Client: What stands out at this site on the ACT domain-containing protein from Peptoclostridium?

Consultant: A glutamate on a helix otherwise crowded with lysines, an acid in largely basic surroundings. All structures and binding effects here are computed predictions, not laboratory measurements.

Client: The target sequence is: MERMLSLKVESGMETLLRVVGVLRRKEFDIKNLQMDFSQCGGSSLLITLNDSEKQGLKQAIKQMEKLVDVYEITEFKGEN

My starting antibody Fv is: VH: QVQLVQSGAELKKPGASVKLSCKASGYTYKGYSMSWVKQATGQGLEWIGEIIVLADLAYYNEKFKGRATLTADKSTSTAYMELRSLRSEDSAVYFCARGEHRDDSAIWGTGTTVTVSS VL: DIQMTQSPSSLSASVGDRVTITCKASDHVGDNLAWYQQKPGQAPRLLISGASTLQTGVPSRFSGSGTGKDYTLTISSLQPEDFATYYCQQDYSDPSTFGGGTKVEIK

The predicted pose of the binder on its target:
């Protein structure tokens, strides 16, 4: 089942590279990534993934929480 | 350079509890996880769990769930592991370790020896 | 849980020998595999992360390789300071697990 995470992150390509690096390394099944680089003082990064017992939502939250560039993580069902 | 300073050796009786500390010194504690690893004498390494310090979220090996509690104090950069209902099998050296990260060196404390005997 | 089977459990080698240690996972670990060196009375020291990434300050005689479930640590020319016990660790899925260790003794 697809699940969505909303991250509040530092703006910039370096942050996106760190997030993508972890997602690739840990082999999450990513369906969509969206980031707004134009936002000043912080940005939103949306991650849509297929959930699973091994490399699903719970593990993704854990790995994103470990990044210094990530301030906040919320599971999101498309609400504003 | 980050260093992990662990609390001193503990001698406990079966049924007691122990709370071990692991203080990070050096630069920022931001974004770190702290893992705890058990090594009984002459044995291999066994992962107890991991706490994400800034989020105050802990993850446990099922083998230790219910007896272990991982906590952290961000203001003192100190992580704690409490182990309850001690058994003789809990006699071991307990290490804290900063979590592995691609751009980050793993750093291990020197270990705390816990001895559980009658 | 993913079991990590290390082999051999021990070996003896001479200075200058090429040493190979293997670690087999019971399930895919996706290169989330680390190698540690531990000397008596000391904490483990991270040598290699991500299956093949050599850590800062680790001599280039150490290398790691492998994919999926099968991983290898190689010491290309064994030195006297390399006698130790070596462990692999997977951090692909919780609980993180270690291999049983390989004790390397210098003849």
């Amino acid at each position: 089942m697809e699940r969505m995470l909303s991250l509040k992150v530092e703006s910039g390509m370096e942050t996106l590279l760190r997030v993508v690096g972890v997602l690739r390394r840990k082999e999450f099944d990513i369906k969509n990534l969206q980031m707004d680089f134009s936002q000043c003082g912080g940005s939103s990064l949306l991650i849509t993934l297929n959930d699973s017992e091994k490399q699903g939502l719970k593990q993704a939250i854990k790995q994103m929480e470990k990044l210094v560039d990530v301030y906040e993580i919320t599971e999101f069902k498309g609400e504003n | 350079q980050v260093q992990l300073v662990q609390s001193g050796a503990e001698l406990k009786k079966p049924g007691a509890s122990v709370k071990l500390s692991c203080k990070a010194s050096g630069y920022t504690y931001k974004g770190y996880s702290m893992s705890w690893v058990k090594q009984a004498t002459g044995q291999g390494l066994e992962w107890i769990g991991e706490i994400i310090v800034l989020a105050d979220l802990a993850y446990y090996n099922e083998k230790f769930k219910g007896r272990a509690t991982l906590t952290a104090d961000k203001s003192t950069s100190t992580a704690y592991m409490e182990l309850r209902s001690l058994r003789s099998e809990d006699s071991a050296v307990y290490f804290c370790a900063r979590g592995e990260h691609r751009d980050d060196s793993a750093i291990w404390g020197t270990g705390t020896t816990v001895t559980v005997s009658s | 849980d993913i079991q990590m089977t290390q082999s051999p459990s021990s070996l003896s080698a001479s200075v200058g020998d090429r040493v190979t240690i293997t670690c087999k996972a019971s399930d895919h670990v996706g290169d989330n595999l680390a190698w540690y060196q531990q000397k008596p009375g000391q904490a483990p020291r991270l040598l290699i992360s991500g299956a093949s990434t050599l850590q800062t300050g680790v001599p280039s005689r150490f290398s790691g390789s492998g994919t999926g479930k099968d991983y290898t640590l190689t010491i290309s020319s064994l030195q006297p300071e390399d006698f130790a016990t070596y462990y692999c660790q997977q951090d692909y899925s919780d609980p993180s697990t270690f291999g049983g260790g390989t004790k390397v003794e210098i003849k």

How do they meet?

Consultant: I number each chain sequentially, without an antibody scheme, and mark antibody residues VH or VL; unmarked residues are the target's. That glutamate is E65, and VH I52 and VH L57 lie against it. VH E50 forms salt bridges with K62 and K66, while VL D27, VL D91 and VL D94 pair with K54, K26 and K62, respectively. VL Y92 rests on E27 and Q55.

Client: What does VH L54R do, in CDR-H2?

Consultant: It is predicted to bind better and becomes the current lead. The leucine has no lasting contact. The arginine forms a salt bridge with E65 and hydrogen bonds to the backbone of E65, L67 and V70. Its long, positive side chain probably suits the exposed carbonyls where the helix ends.

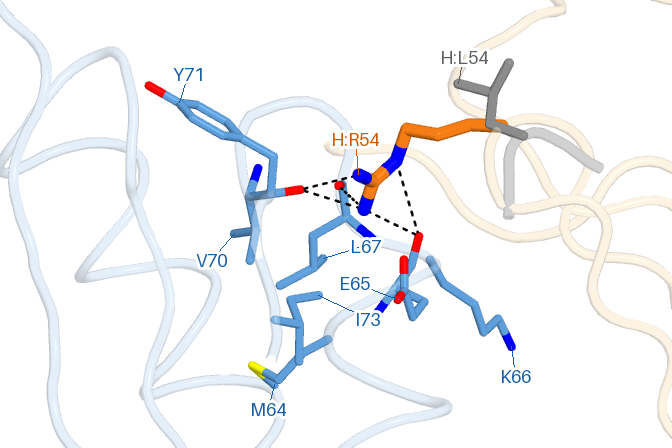
VH L54R near target E65, L67 and V70, with the old side chain gray, the new one orange and target residues blue. Throughout, dashed lines are the polar contacts of just the one model drawn; only those that persist from model to model count as bonds in the text.

Client: And VH R102G in CDR-H3 with VL G30K in CDR-L1?

Consultant: That pair is expected to hurt, so the current lead stays. Neither residue at VH 102 holds a steady contact. The VL lysine forms a salt bridge with E27, which the glycine only grazes, but VL H28 stops leaning on E27 and VL D27 loses K54. The new charge pair may come at its neighbors' expense.

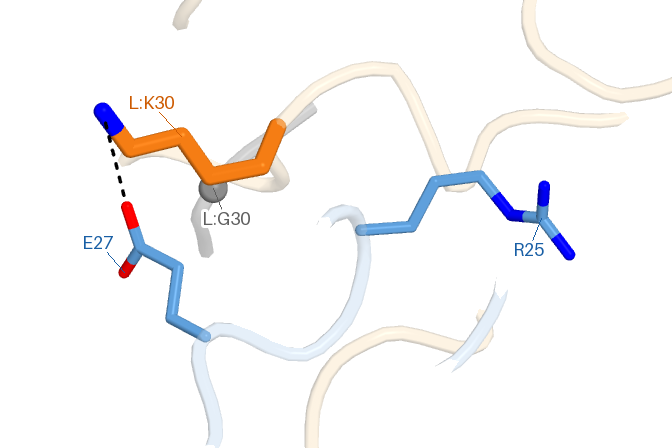
VL G30K beside target R25 and E27.

Client: What about VH R54M with VL N32Q?

Consultant: This candidate is expected to be a much weaker binder. Methionine touches I73 but gives up the arginine's salt bridge and backbone bonds. Glutamine bonds to K26 in place of the asparagine's bond to the R25 backbone. The antibody shifts, separating VH E50 and VH I52 from K66. Either swap could be responsible, and neither is kept.

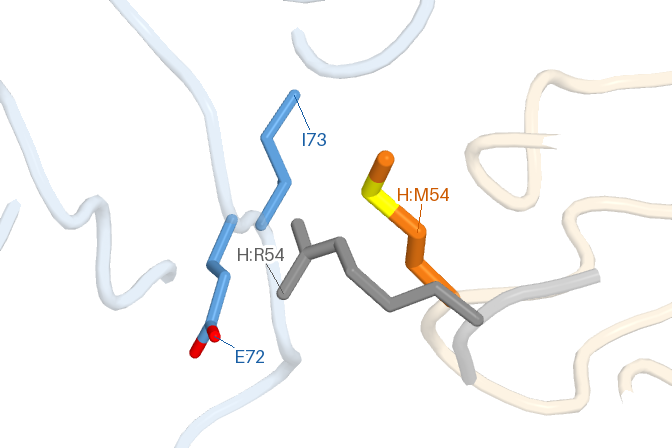
VH R54M near target E72 and I73, with the old binder laid onto the new pose.

Client: Suppose we combine VH L57K and VH H101E.

Consultant: Together they are predicted to stabilize the complex, making this the current lead. Lysine turns the leucine's nonpolar contact with E65 into a salt bridge. In CDR-H3, where histidine has no firm partner, glutamate pairs with R18 and lies against L67. VH Y59 also gains a hydrogen bond to E65. Both swaps complement local charges, so the credit cannot be divided.

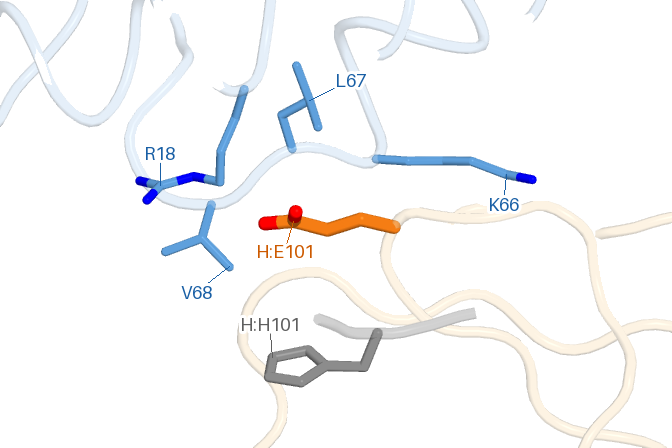
VH H101E with target R18, K66, L67 and V68, the old binder overlaid on the new pose.

Client: How do VH E100I and VL N32V fare?

Consultant: They are predicted to bind worse and are dropped. The glutamate only brushes K66, and isoleucine finds no partner. Valine touches R25, but its nonpolar side chain cannot reproduce the asparagine's bond to that backbone. VH Y59 also loses its bond to E65. The lost polar contacts may explain the decline.

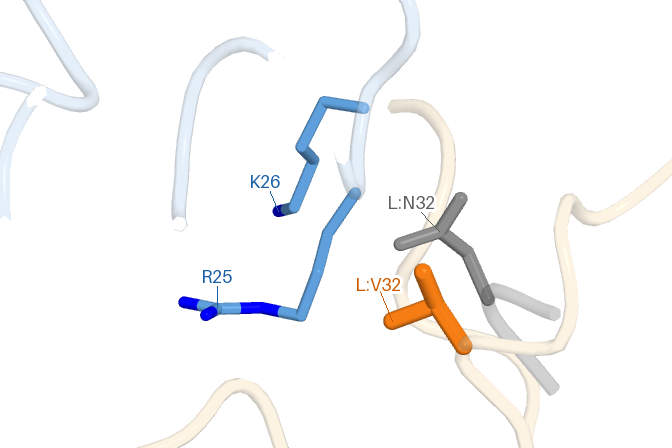
VL N32V next to target R25 and K26.

Client: What happens with VH I52V and VL Y92T?

Consultant: They are expected to hurt badly, leaving the current lead in place. Isoleucine spans K62, E65 and K66, while the shorter valine reaches only E65. In CDR-L3, threonine loses the tyrosine's contact with E27 and Q55, including a main-chain hydrogen bond to Q55. Shrinking both side chains probably leaves the interface underfilled.

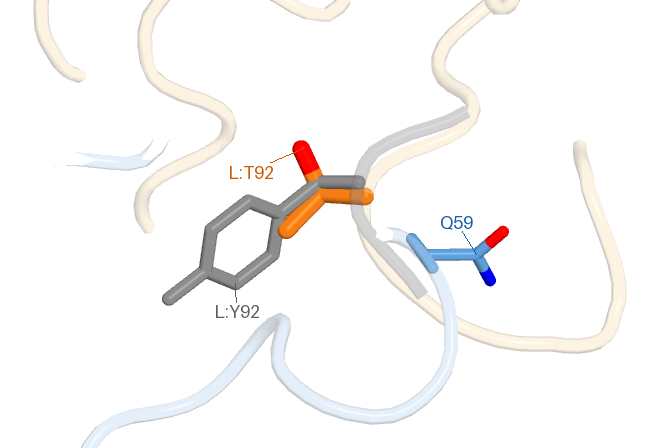
VL Y92T near target Q59, with the old binder placed on the new pose.

Client: And VL Y92D alone?

Consultant: It is predicted to destabilize the complex severely and is discarded. Aspartate gains a salt bridge with K26, but the contacts with E27 and Q55 vanish and the antibody repositions. Even on this basic target, a charge pair apparently cannot replace the tyrosine's broad surface.

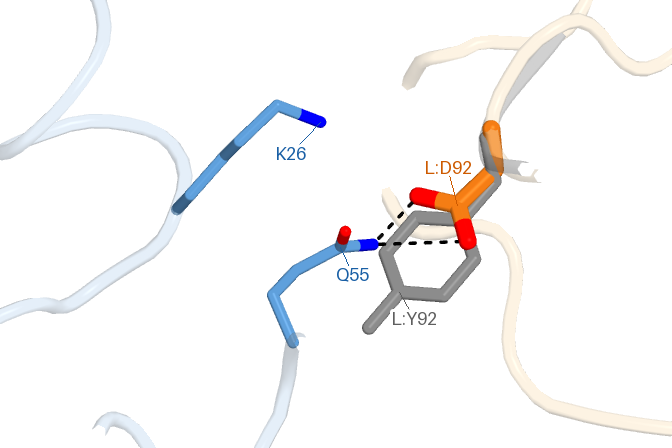
VL Y92D with target K26 and Q55, the old binder superimposed on the new pose.

Client: What of VH R54H with VH D103Q?

Consultant: Predicted binding is about the same, so the current lead stands. Histidine keeps the bond to the E65 backbone and touches K66, but lets go of L67 and V70. Glutamine loses the aspartate's salt bridges with K26 and K66 and its bond to Q63. The contacts do not explain why this costs so little.

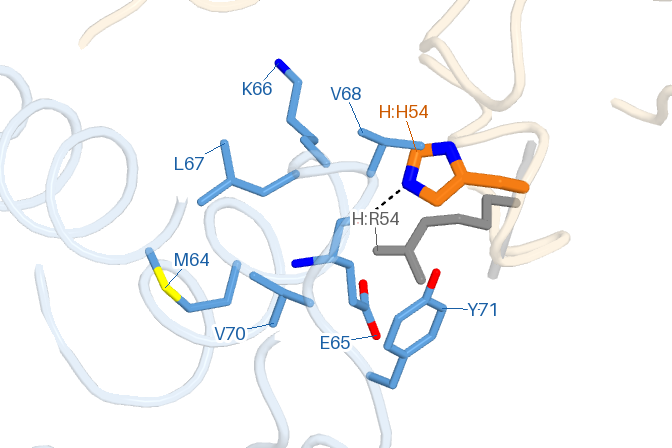
VH R54H among target E65, K66, L67 and V70.

Client: How about VH R54Y with VL Y92L?

Consultant: Little change in binding is expected, and neither is adopted. Tyrosine makes none of the arginine's backbone bonds, so these look dispensable here. Leucine lies against K26 and Q55 and preserves the main-chain bond to Q55. That suggests VL 92 needs hydrophobic bulk, though not necessarily a ring.

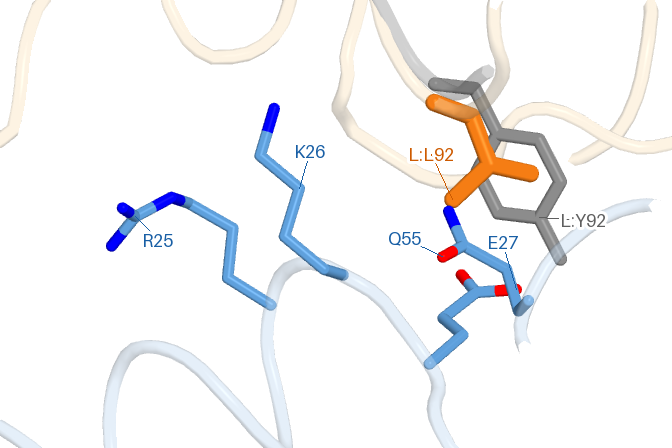
VL Y92L beside target K26, E27 and Q55.

Client: What does VH G31S do in CDR-H1?

Consultant: It is predicted to leave binding essentially unchanged, so glycine stays. Serine replaces glancing contacts with K66 and V68 by a hydrogen bond to the K66 backbone, while VH R102 slips off R25. The new bond may only repay the cost of displacing water.

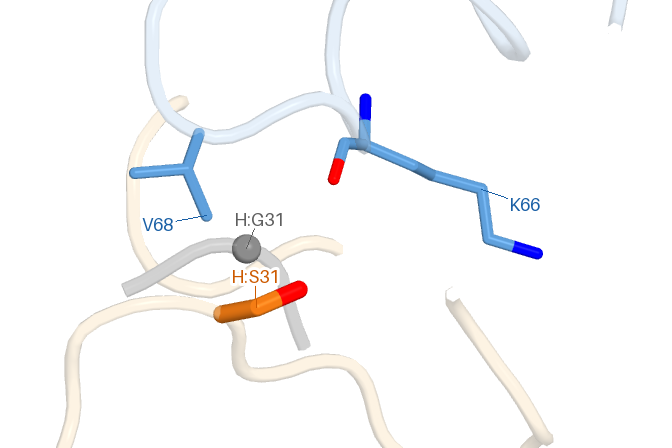
VH G31S near target K66 and V68.

Client: And VH A55Y with VL S93V?

Consultant: This candidate is expected to be a stronger binder and becomes the current lead. The partners are unchanged: E65 for VH 55 and K54 for VL 93. VH R54 even loses its bond to the E65 backbone. The more hydrophobic replacements may cover those residues' carbon chains better, but the contacts do not settle it.

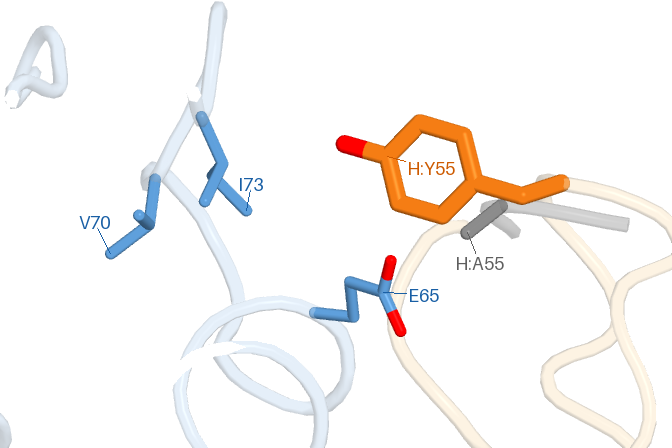
VH A55Y with target E65, V70 and I73.

Client: What if that tyrosine changes, as VH Y55R?

Consultant: The result is predicted to bind far worse, so tyrosine remains. Arginine still touches E65 and adds a bond to the V70 backbone, which hardly explains the drop. Since alanine and tyrosine are both tolerated, another positive charge beside VH R54 and VH K57 may be the problem.

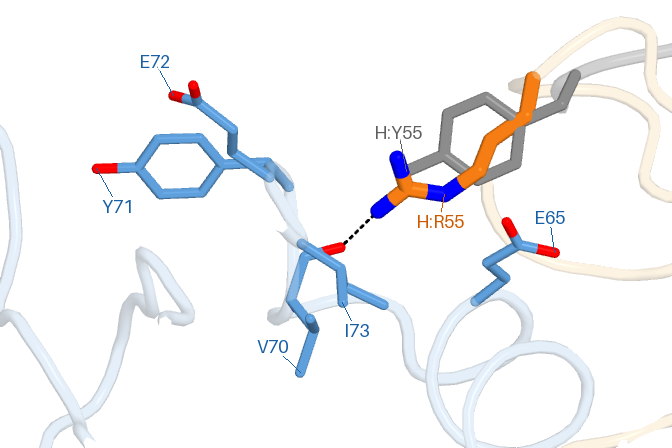
VH Y55R near target E65, V70 and I73.

Client: How do VH K30S and VH D103Y compare?

Consultant: They are expected to neither help nor hurt appreciably, and are not carried forward. Serine loses the lysine's faint contact with Y71, and tyrosine loses the aspartate's salt bridges with K26 and K66. As with glutamine at VH 103, those bridges seem expendable.

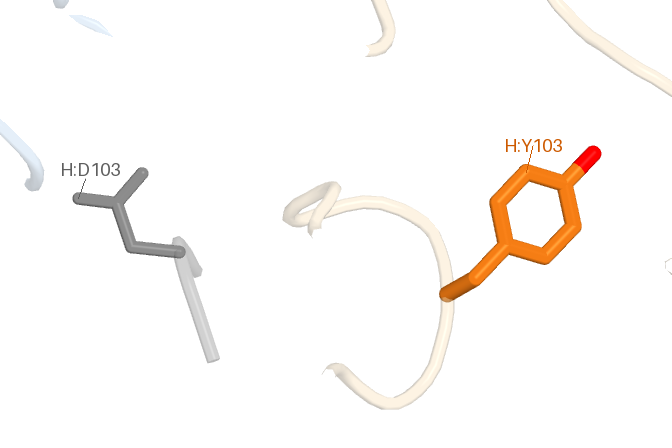
VH D103Y, with the old binder laid onto the new pose and no target residue close enough to draw.

Client: What about VH G31N with VL D91V?

Consultant: They are expected to help, and this is now the current lead. Asparagine settles against V68, whereas glycine only skims K66. Valine keeps the bond to K26, which comes from the VL main chain and needs no acid. VL V93 also reaches Q55, and VH R54 trades the V70 backbone for that of E65. A closer fit is plausible, from either swap or both.

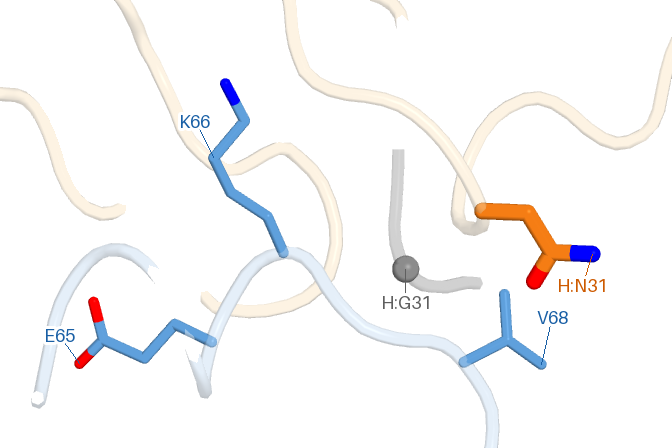
VH G31N beside target E65, K66 and V68.

Client: And VH N31I with VL V93W?

Consultant: That makes for a weaker predicted binder, so both are set aside. Isoleucine loses the asparagine's contact with V68. Tryptophan keeps K54 but, unlike valine, misses Q55, and VL D27 loses its salt bridge with K54. Shape seems to matter more here than added hydrophobicity.

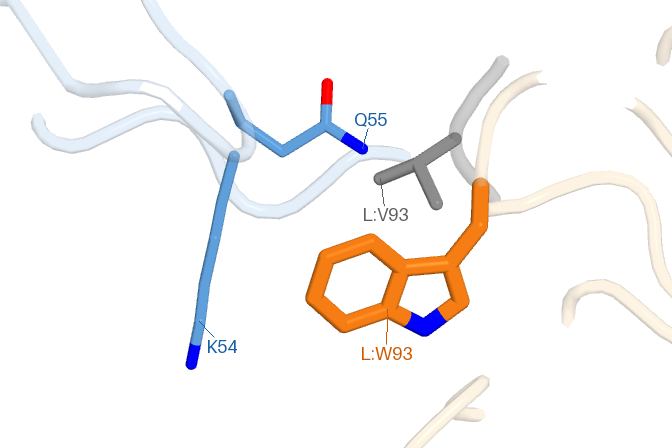
VL V93W next to target K54 and Q55.

Client: What comes of VH E50I with VH Y59N?

Consultant: They are predicted to destabilize the complex, and the current lead holds. Isoleucine gives up the glutamate's salt bridges with K62 and K66. Asparagine still touches K62 but loses the tyrosine's contact with K58 and bond to E65. VH E101 also parts from R18. Lost charge pairing and shorter reach may both contribute.

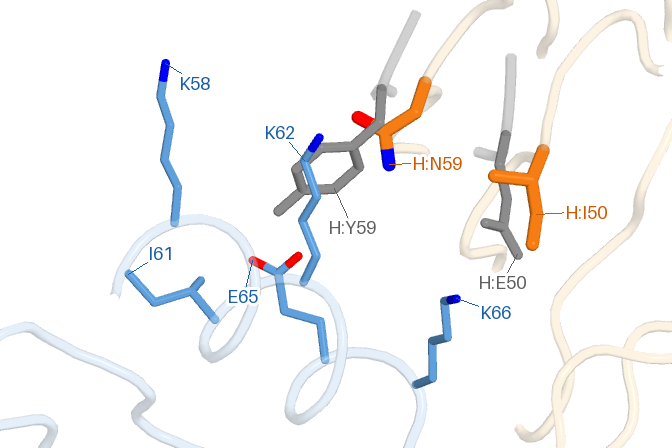
VH Y59N and VH E50I facing target K58, K62, E65 and K66.

Client: And VH I52W?

Consultant: It is expected to hurt greatly, so isoleucine stays. Tryptophan adds K62 to the isoleucine's contacts with E65 and K66, but VH Y59 loses K58, VH D103 loses Q63 and VL Y92 loses E27. The large ring probably wedges the surrounding interface apart.

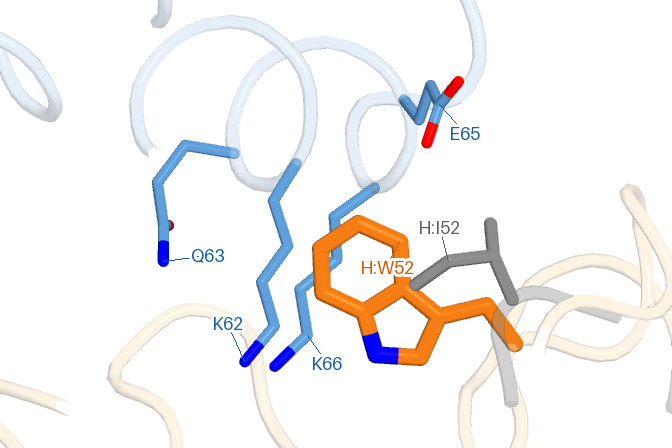
VH I52W against target K62, Q63, E65 and K66.

Client: Which design comes out best overall?

Consultant: The one carrying VH G31N, L54R, A55Y, L57K and H101E, with VL D91V and S93V. It is predicted to bind far better than the start, with a confidently modelled interface.

Its sequence is: VH: QVQLVQSGAELKKPGASVKLSCKASGYTYKNYSMSWVKQATGQGLEWIGEIIVRYDKAYYNEKFKGRATLTADKSTSTAYMELRSLRSEDSAVYFCARGEERDDSAIWGTGTTVTVSS VL: DIQMTQSPSSLSASVGDRVTITCKASDHVGDNLAWYQQKPGQAPRLLISGASTLQTGVPSRFSGSGTGKDYTLTISSLQPEDFATYYCQQVYVDPSTFGGGTKVEIK

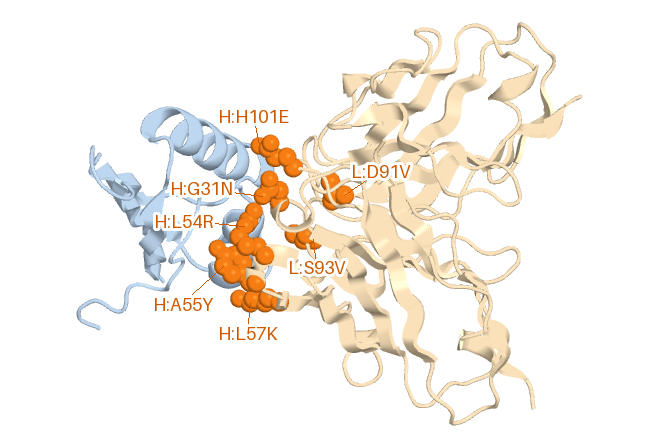
The whole final complex, with the target pale blue, the binder pale orange and side chains that differ from the start as orange spheres.

Client: So what does this target want from a binder?

Consultant: The predictions favor CDR-H2 wrapped around E65, with arginine at VH 54, tyrosine at VH 55, lysine at VH 57 and a medium-sized isoleucine at VH 52. Only the arginine's benefit is isolated, and even it looks replaceable in some combinations. They also favor acids at VH 50 for K62 and K66 and at VH 101 for R18, tyrosine at VH 59 along the helix, and asparagine at VH 31 by V68.

In VL, they favor tyrosine or leucine at 92 against Q55, valines on either side, and asparagine at 32 for the R25 backbone. Avoid small or acidic residues at VL 92, tryptophan at VH 52, arginine at VH 55, and new salt bridges that sacrifice an existing close fit.